The starting design was an 88-residue minibinder that laid two helices and the loop following them against its target, a DUF721 domain-containing protein from a Saprospiraceae bacterium.

Target sequence: MKRQNDQHIGAILGELVQQRKLKHKLYVKKVQSYWCEAMGPMIAEGTRNIEIQRQVLCLSVPSSTLRQELNLCRQEIIEKLNAHLGESYLKDLRFV

Starting design: PSAAAAARRRRRERRLLRFLARVLRRFFRPADARGIPGREAFDVVKEDLADVIDDRLEGDDDDDDEELSEDEMVRRLERRAREFLAAR

This is the structural model for those sequences.
């Protein structure tokens, strides 16, 4: 009884984790491919890397001036990207 | 990132899976006693579990590993199940 339930819980959790990992990969790709259209070529050229960690958008932007500009638009950026994803997936952004 | 970073992510994932398994083992015992079938109870709490997973996926080594409270998580899932029964 206990052992059979543990196997079912483990399998269900493993499947759920894989589902969420695939969704994460898909959403990273969607944001990356949308970034230039969303923000324009100047910001896209100034952005070295885009990732999502723990539902936080992580941007690698070397220019401190550009980071300040993006930080001022923080909520607008999050809302625009979430609208593109079709759900409120991103909770915040930070610079890495 | 390095092979060390990949290994750290895998260890984090294993810890998360073990934690969630412990939570679900405790959760299913009361749900079975209350007449909710185990599969239906899992479907009810699946979104809460997905949120926990999403919130902890792809953290880097510098992220603080906030300990998830097993007791708090079990209580959260039990509240969700009770709400589901009341709405039926």
């Amino acid at each position: 009884m206990k052992r059979q339930n543990d196997q079912h819980i483990g399998a269900i959790l493993g499947e759920l984790v894989q589902q969420r990992k695939l969704k994460h990969k898909l959403y990273v790709k969607k944001v990356q491919s949308y970034w230039c259209e969303a923000m324009g070529p100047m910001i896209a050229e100034g952005t070295r890397n885009i990732e999502i960690q723990r539902q936080v958008l992580c941007l690698s932007v070397p220019s401190s001036t550009l980071r300040q500009e993006l930080n001022l638009c923080r909520q607008e950026i999050i809302e625009k990207l979430n609208a593109h994803l079709g759900e409120s997936y991103l909770k915040d952004l930070r610079f890495v | 990132p390095s092979a060390a970073a990949a290994a750290r992510r895998r260890r984090r994932e294993r810890r998360l899976l073990r934690f969630l398994a412990r939570v679900l083992r405790r959760f299913f015992r009361p749900a079975d006693a209350r007449g909710i079938p185990g599969r239906e109870a899992f479907d009810v709490v699946k979104e809460d579990l997905a949120d926990v997973i999403d919130d902890r996926l792809e953290g880097d080594d510098d992220d603080d590993d906030e300990e998830l409270s097993e007791d708090e998580m079990v209580r959260r899932l039990e509240r969700r199940a009770r709400e589901f029964l009341a709405a039926r």

The interface centred on a hydrophobic stripe along a target helix, formed by Ile9, Ile12, Leu13, Leu16 and Val17. The binder covered it with Leu17, Leu20, Leu24 and Phe28 from its first helix and Phe42, Lys46, Leu49 and Ile53 from its second. Around this core, binder Glu13, Arg25 and Asp54 formed salt bridges with target Lys21, Asp6 and Arg20, respectively. All structures and outcomes described here were computed, and are plausible predictions that no experiment has checked.

## Mutant 1: A50P and E58R

Combining A50P with E58R gave a far poorer predicted binder than the starting design. Ala50, in the binder's second helix, had rested against target Arg20, and loop residue Glu58 against target His24. The mutant could not be placed reliably on the target. Proline may have distorted the helix, or arginine may have been repelled by nearby positive charges.

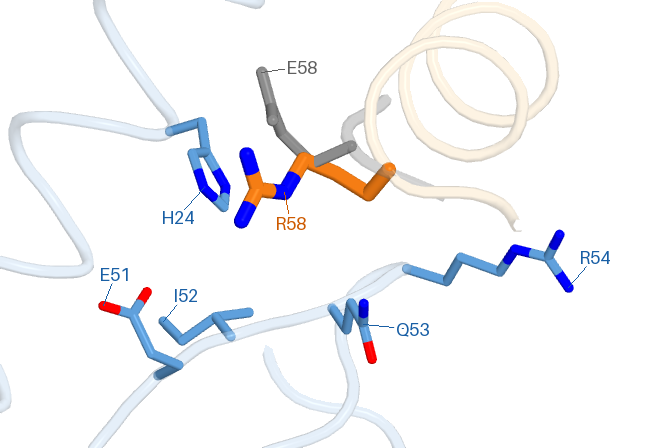
E58R near target His24, Gln53 and Arg54, with the old side chain in gray, the new one in orange and target residues in blue. Throughout, dashed lines are the polar contacts of just the one model drawn; the text goes by what most predictions agree on, which may be fewer bonds.

## Mutant 2: L20V

L20V caused a large predicted loss. Leu20 had reached from the binder's first helix to target Leu13, and with valine no dependable binding arrangement emerged. Valine is also hydrophobic, but it is shorter and less suited to helices, so the position probably needed leucine's reach and shape.

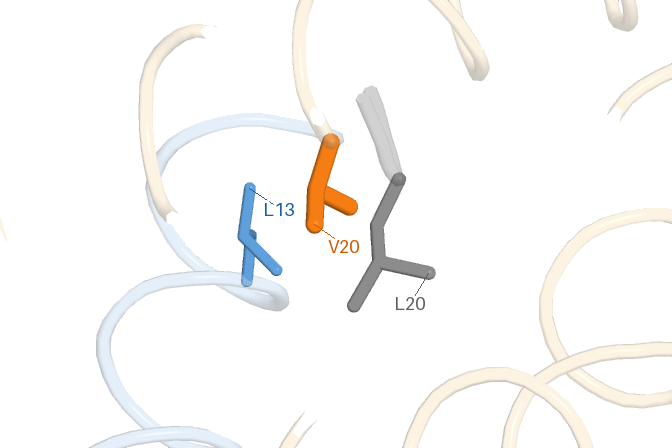
L20V beside target Leu13.

## Mutant 3: E13F and I53L

Predicted binding was greatly reduced by E13F with I53L. Binder Glu13 had touched target Val17 and paired with Lys21, while binder Ile53 had nestled among target Leu16, Val17 and Arg20. The mutant's placement was uncertain. Phenylalanine cannot form a salt bridge and leucine branches differently from isoleucine, so either could have been responsible.

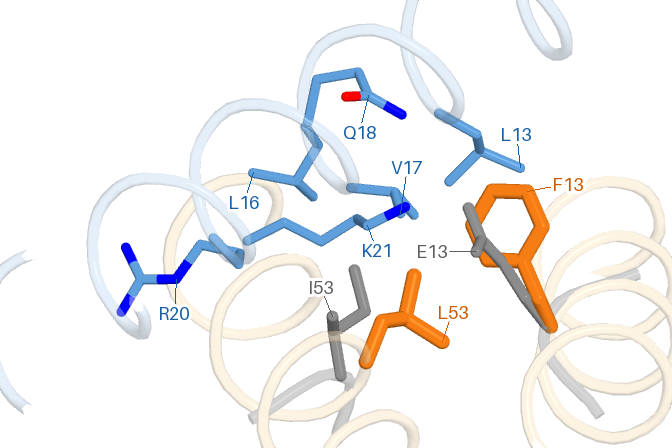
E13F and I53L, overlaid on the earlier design's pose, near target Leu16, Val17, Arg20 and Lys21.

## Mutant 4: R25S

R25S was predicted to be damaging. Arg25, on the binder's first helix, had lain against target Asp6 in a salt bridge, whereas the short, neutral serine made no lasting contact. The bridge from binder Asp55 to target Lys91 also disappeared. A new hydrogen bond from binder Glu58 to the backbone of target Arg54 apparently did not compensate.

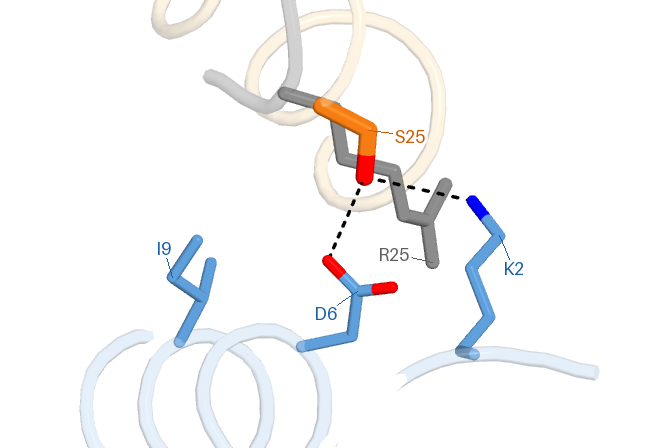
R25S with target Lys2, Asp6 and Ile9.

## Mutant 5: E58G and E67A

The mutant carrying E58G and E67A was a better predicted binder and became the current lead. In the binder's loop, Glu58 had leaned on target His24, while Gly58 only grazed target Ile52, Gln53 and Arg54. Position 67 had no persistent contact before or after.

Binder Leu57 now met target His24, binder Asp54 reached target Tyr89, and binder Asp55 gained a backbone hydrogen bond to target Gln55. Glycine's flexibility may have let its neighbours settle, although neither mutation was tested alone.

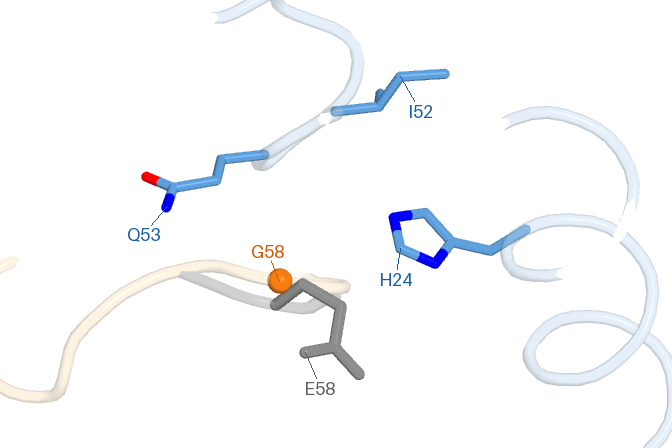
E58G with target His24, Ile52 and Gln53.

## Mutant 6: I53M

Relative to the current lead, I53M brought a large predicted loss. Isoleucine had fitted against target Leu16, Val17 and Arg20, and methionine yielded no credible complex. Because both are hydrophobic, the site seemed to depend on the compact, β-branched shape of isoleucine.

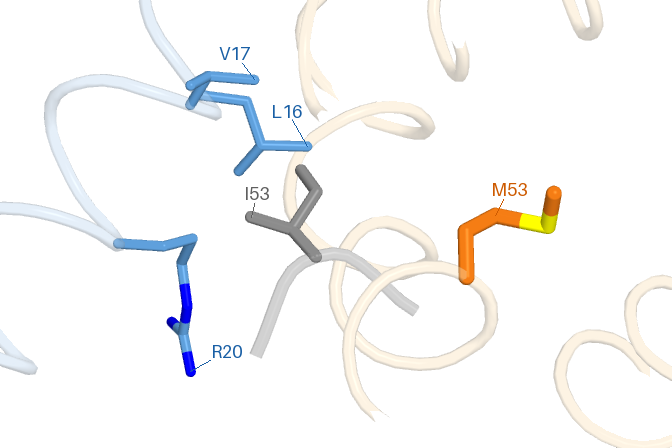
I53M, overlaid on the earlier design's pose, among target Leu16, Val17 and Arg20.

## Mutant 7: L49R and D63Q

Together, L49R and D63Q were predicted to be severely damaging. In the current lead, Leu49 of the second helix contacted target Leu16, and loop residue Asp63 formed a salt bridge with target Arg54. The mutant had no well-defined position on the target. Either placing a charge beside the hydrophobic stripe or removing the loop's ion pair could explain the loss.

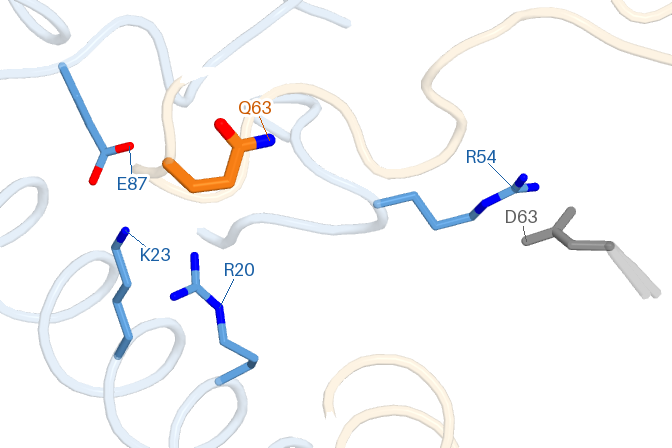
D63Q, overlaid on the earlier design's pose, near target Arg20, Lys23 and Arg54.

## Mutant 8: A21M and A50D

With A21M and A50D, predicted binding fell steeply. Ala21 of the binder's first helix had only brushed target Ile9 and Leu13, and binder Ala50 had sat against target Arg20. No trustworthy complex was obtained. Aspartate might have been expected to attract the arginine, but one or both sites may have lacked room for a larger side chain.

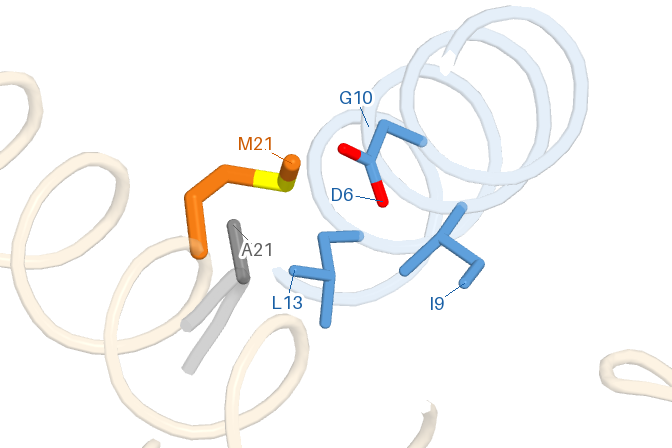
A21M with target Asp6, Ile9, Gly10 and Leu13.

## Mutant 9: F28Y

F28Y produced a predicted gain and joined E58G and E67A in the current lead. On the binder's first helix, tyrosine lay against target Ile9 just as phenylalanine had, while binder Leu49 lost its contact with target Leu16. The added hydroxyl may suit a partly exposed position, but the contacts did not explain the improvement.

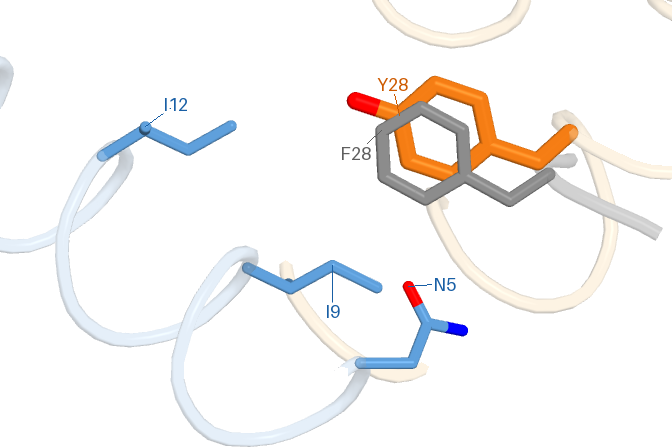
F28Y with target Asn5, Ile9 and Ile12.

## Mutant 10: I53W and L57T

Introducing I53W and L57T made a much poorer predicted binder. Tryptophan kept the contacts with target Val17 and Arg20 but lost Leu16. Leu57, in the binder's loop, had lain across target Arg20, Lys21 and His24 and shared a backbone hydrogen bond with target Arg54; threonine maintained none of this. Binder Glu13 and Leu17 also lost hold of target Val17. The bulky indole may have pushed the helices apart, the loop may have lost its anchor, or both.

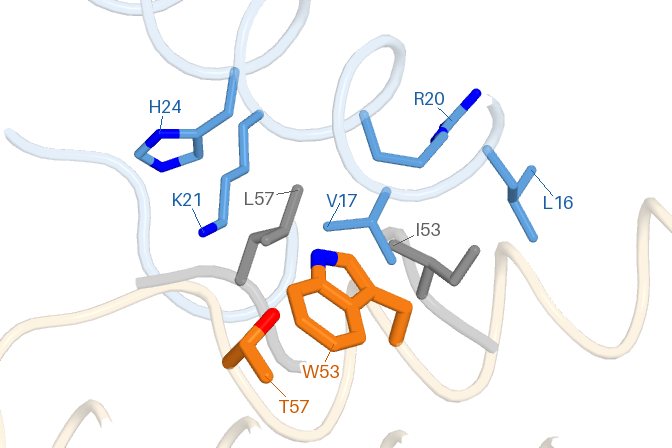
I53W and L57T with target Leu16, Val17, Arg20, Lys21 and His24.

## Mutant 11: E47D

E47D left predicted binding essentially unchanged and was not carried forward. Neither acid at this position in the binder's second helix engaged the target, so shortening the side chain presumably mattered little. Binder Phe42 gained a contact with target Leu16, without evident benefit.

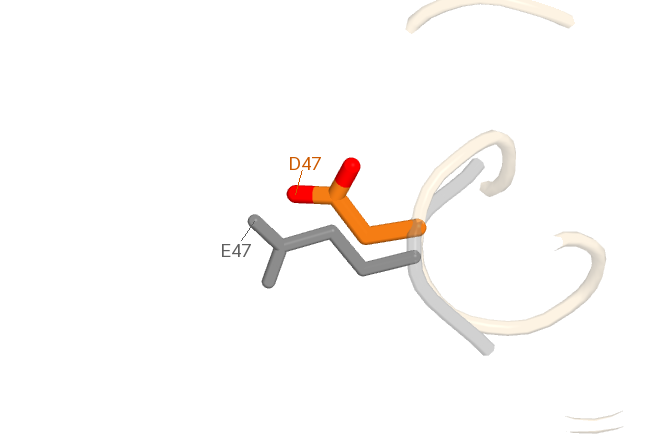
E47D, with no target residue close enough to be drawn.

## Mutant 12: R56T

A large predicted loss followed R56T. Arg56, at the end of the binder's second helix, had been close to the like charge of target Arg54, so removing it might have seemed helpful. Threonine made no stable contact, however, and the salt bridge from binder Arg25 to target Asp6 vanished. Threonine may have disturbed the end of the helix, but the local contacts offered no clear explanation.

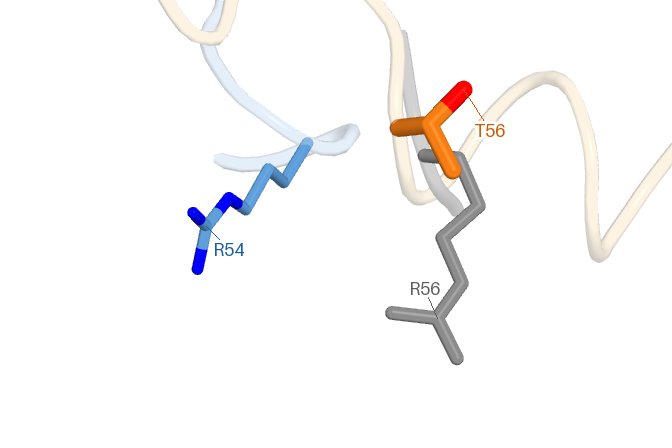
R56T beside target Arg54.

## Mutant 13: E47D and D55Q

The pair E47D and D55Q was predicted to be tolerated, with no clear gain, and the current lead stood. Binder position 47 again stayed clear of the target. Binder Asp55 had made a backbone hydrogen bond to target Arg54, whereas the glutamine only skimmed target Arg54 and Gln55. Binder Arg56 was no longer close to target Arg54, so reduced repulsion may have offset the lost bond.

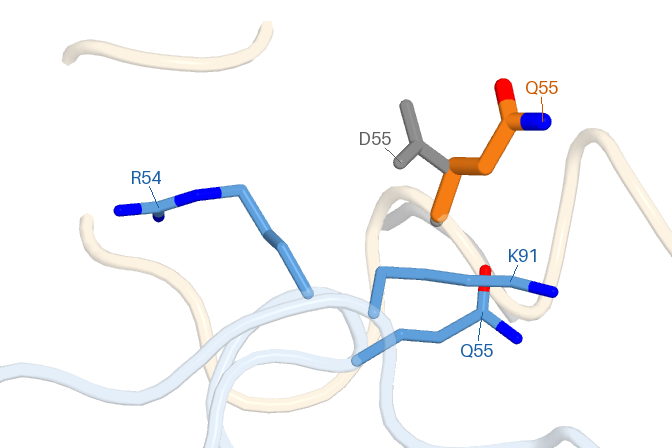
D55Q with target Arg54, Gln55 and Lys91.

## Mutant 14: P30E and D55Q

Predicted binding was improved by P30E with D55Q, and both entered the current lead. The glutamine again traded the hydrogen bond for glancing contact with target Arg54 and Gln55. Neither proline nor glutamate at binder position 30 engaged the target, but Arg25 on the same helix gained a contact with target Ile9. Since D55Q had brought no gain alongside E47D, replacing proline may have helped by regularising the first helix, although P30E was never tested alone.

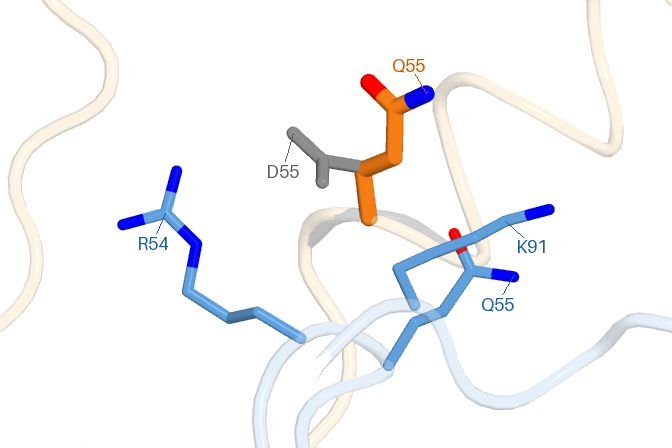
D55Q near target Arg54, Gln55 and Lys91.

## Mutant 15: L20E and G59Y

L20E with G59Y was predicted to be highly damaging. Binder Leu20 had covered target Leu13, and loop residue Gly59 had made only faint contact with target Gln53. The mutant could not be positioned with confidence. Burying a carboxylate against the hydrophobic stripe was a likely cause, though tyrosine could also have crowded or stiffened the loop.

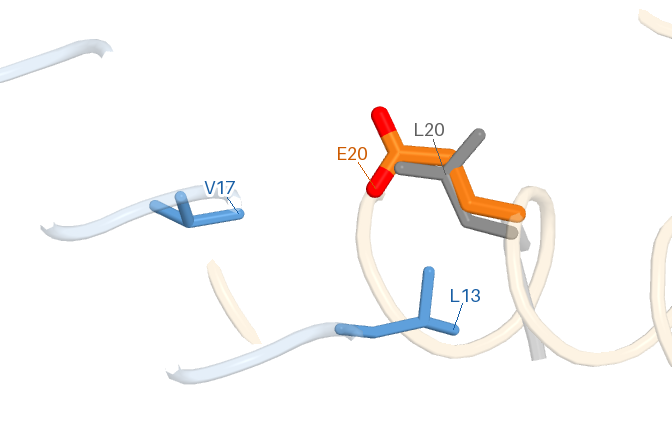
L20E, overlaid on the earlier design's pose, near target Leu13 and Val17.

## Mutant 16: L57A

L57A sharply reduced predicted binding. Alanine preserved the backbone hydrogen bond with target Arg54 and the contact with His24, but no longer reached target Arg20 or Lys21. The salt bridge from binder Asp63 to target Arg54 was also lost. Leucine probably anchored the loop by lying along the hydrocarbon portions of the target's arginine and lysine side chains.

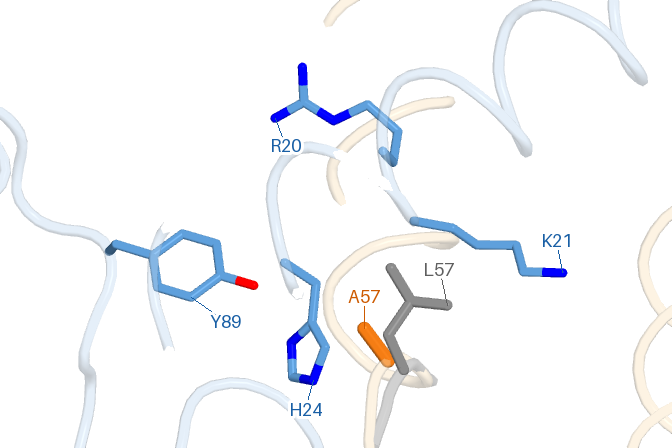
L57A with target Arg20, Lys21, His24 and Tyr89.

## Mutant 17: E13I and L24I

The mutant with E13I and L24I was a far poorer predicted binder. On the binder's first helix, Ile13 gave up glutamate's salt bridge with target Lys21 and scarcely reached Val17. Binder Ile24 retained leucine's contact with target Ile9 but missed Leu13. Each mutation removed an interaction, so their contributions could not be separated.

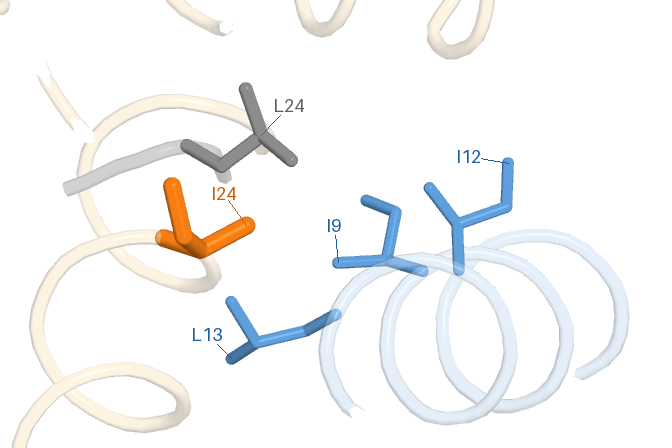
L24I with target Ile9, Ile12 and Leu13.

## The final design and its interface

The best design was mutant 14, a far better predicted binder than the starting design. It carried F28Y, P30E, D55Q, E58G and E67A.

Final design: PSAAAAARRRRRERRLLRFLARVLRRFYREADARGIPGREAFDVVKEDLADVIDQRLGGDDDDDDEALSEDEMVRRLERRAREFLAAR

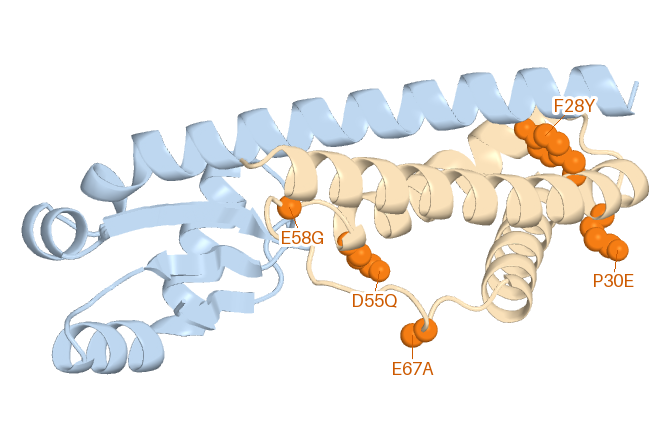
The final complex, with the target in pale blue, the binder in pale orange and side chains that differ from the start as orange spheres.

The predictions favored a binder that covered the target's hydrophobic stripe with closely fitting side chains: leucines at binder positions 17, 20 and 24, Phe42, β-branched Ile53, and tyrosine over phenylalanine at 28. Binder Leu57 extended this cover over target Arg20, Lys21 and His24. Around the edge, the favored design matched charges, pairing binder Glu13 with target Lys21, binder Arg25 with target Asp6, binder Asp54 with target Arg20, and binder Asp63 and Asp65 with target Arg54.

The predictions argued against reshaping binder Leu20 or Ile53, even conservatively, and against shortening Arg25, Arg56 or Leu57. Less directly, paired mutations cautioned against charges at binder positions 20 and 49 and against replacing Ala50. The predicted gains came from changes at the margins of the interface or beyond, with the central hydrophobic side chains left intact.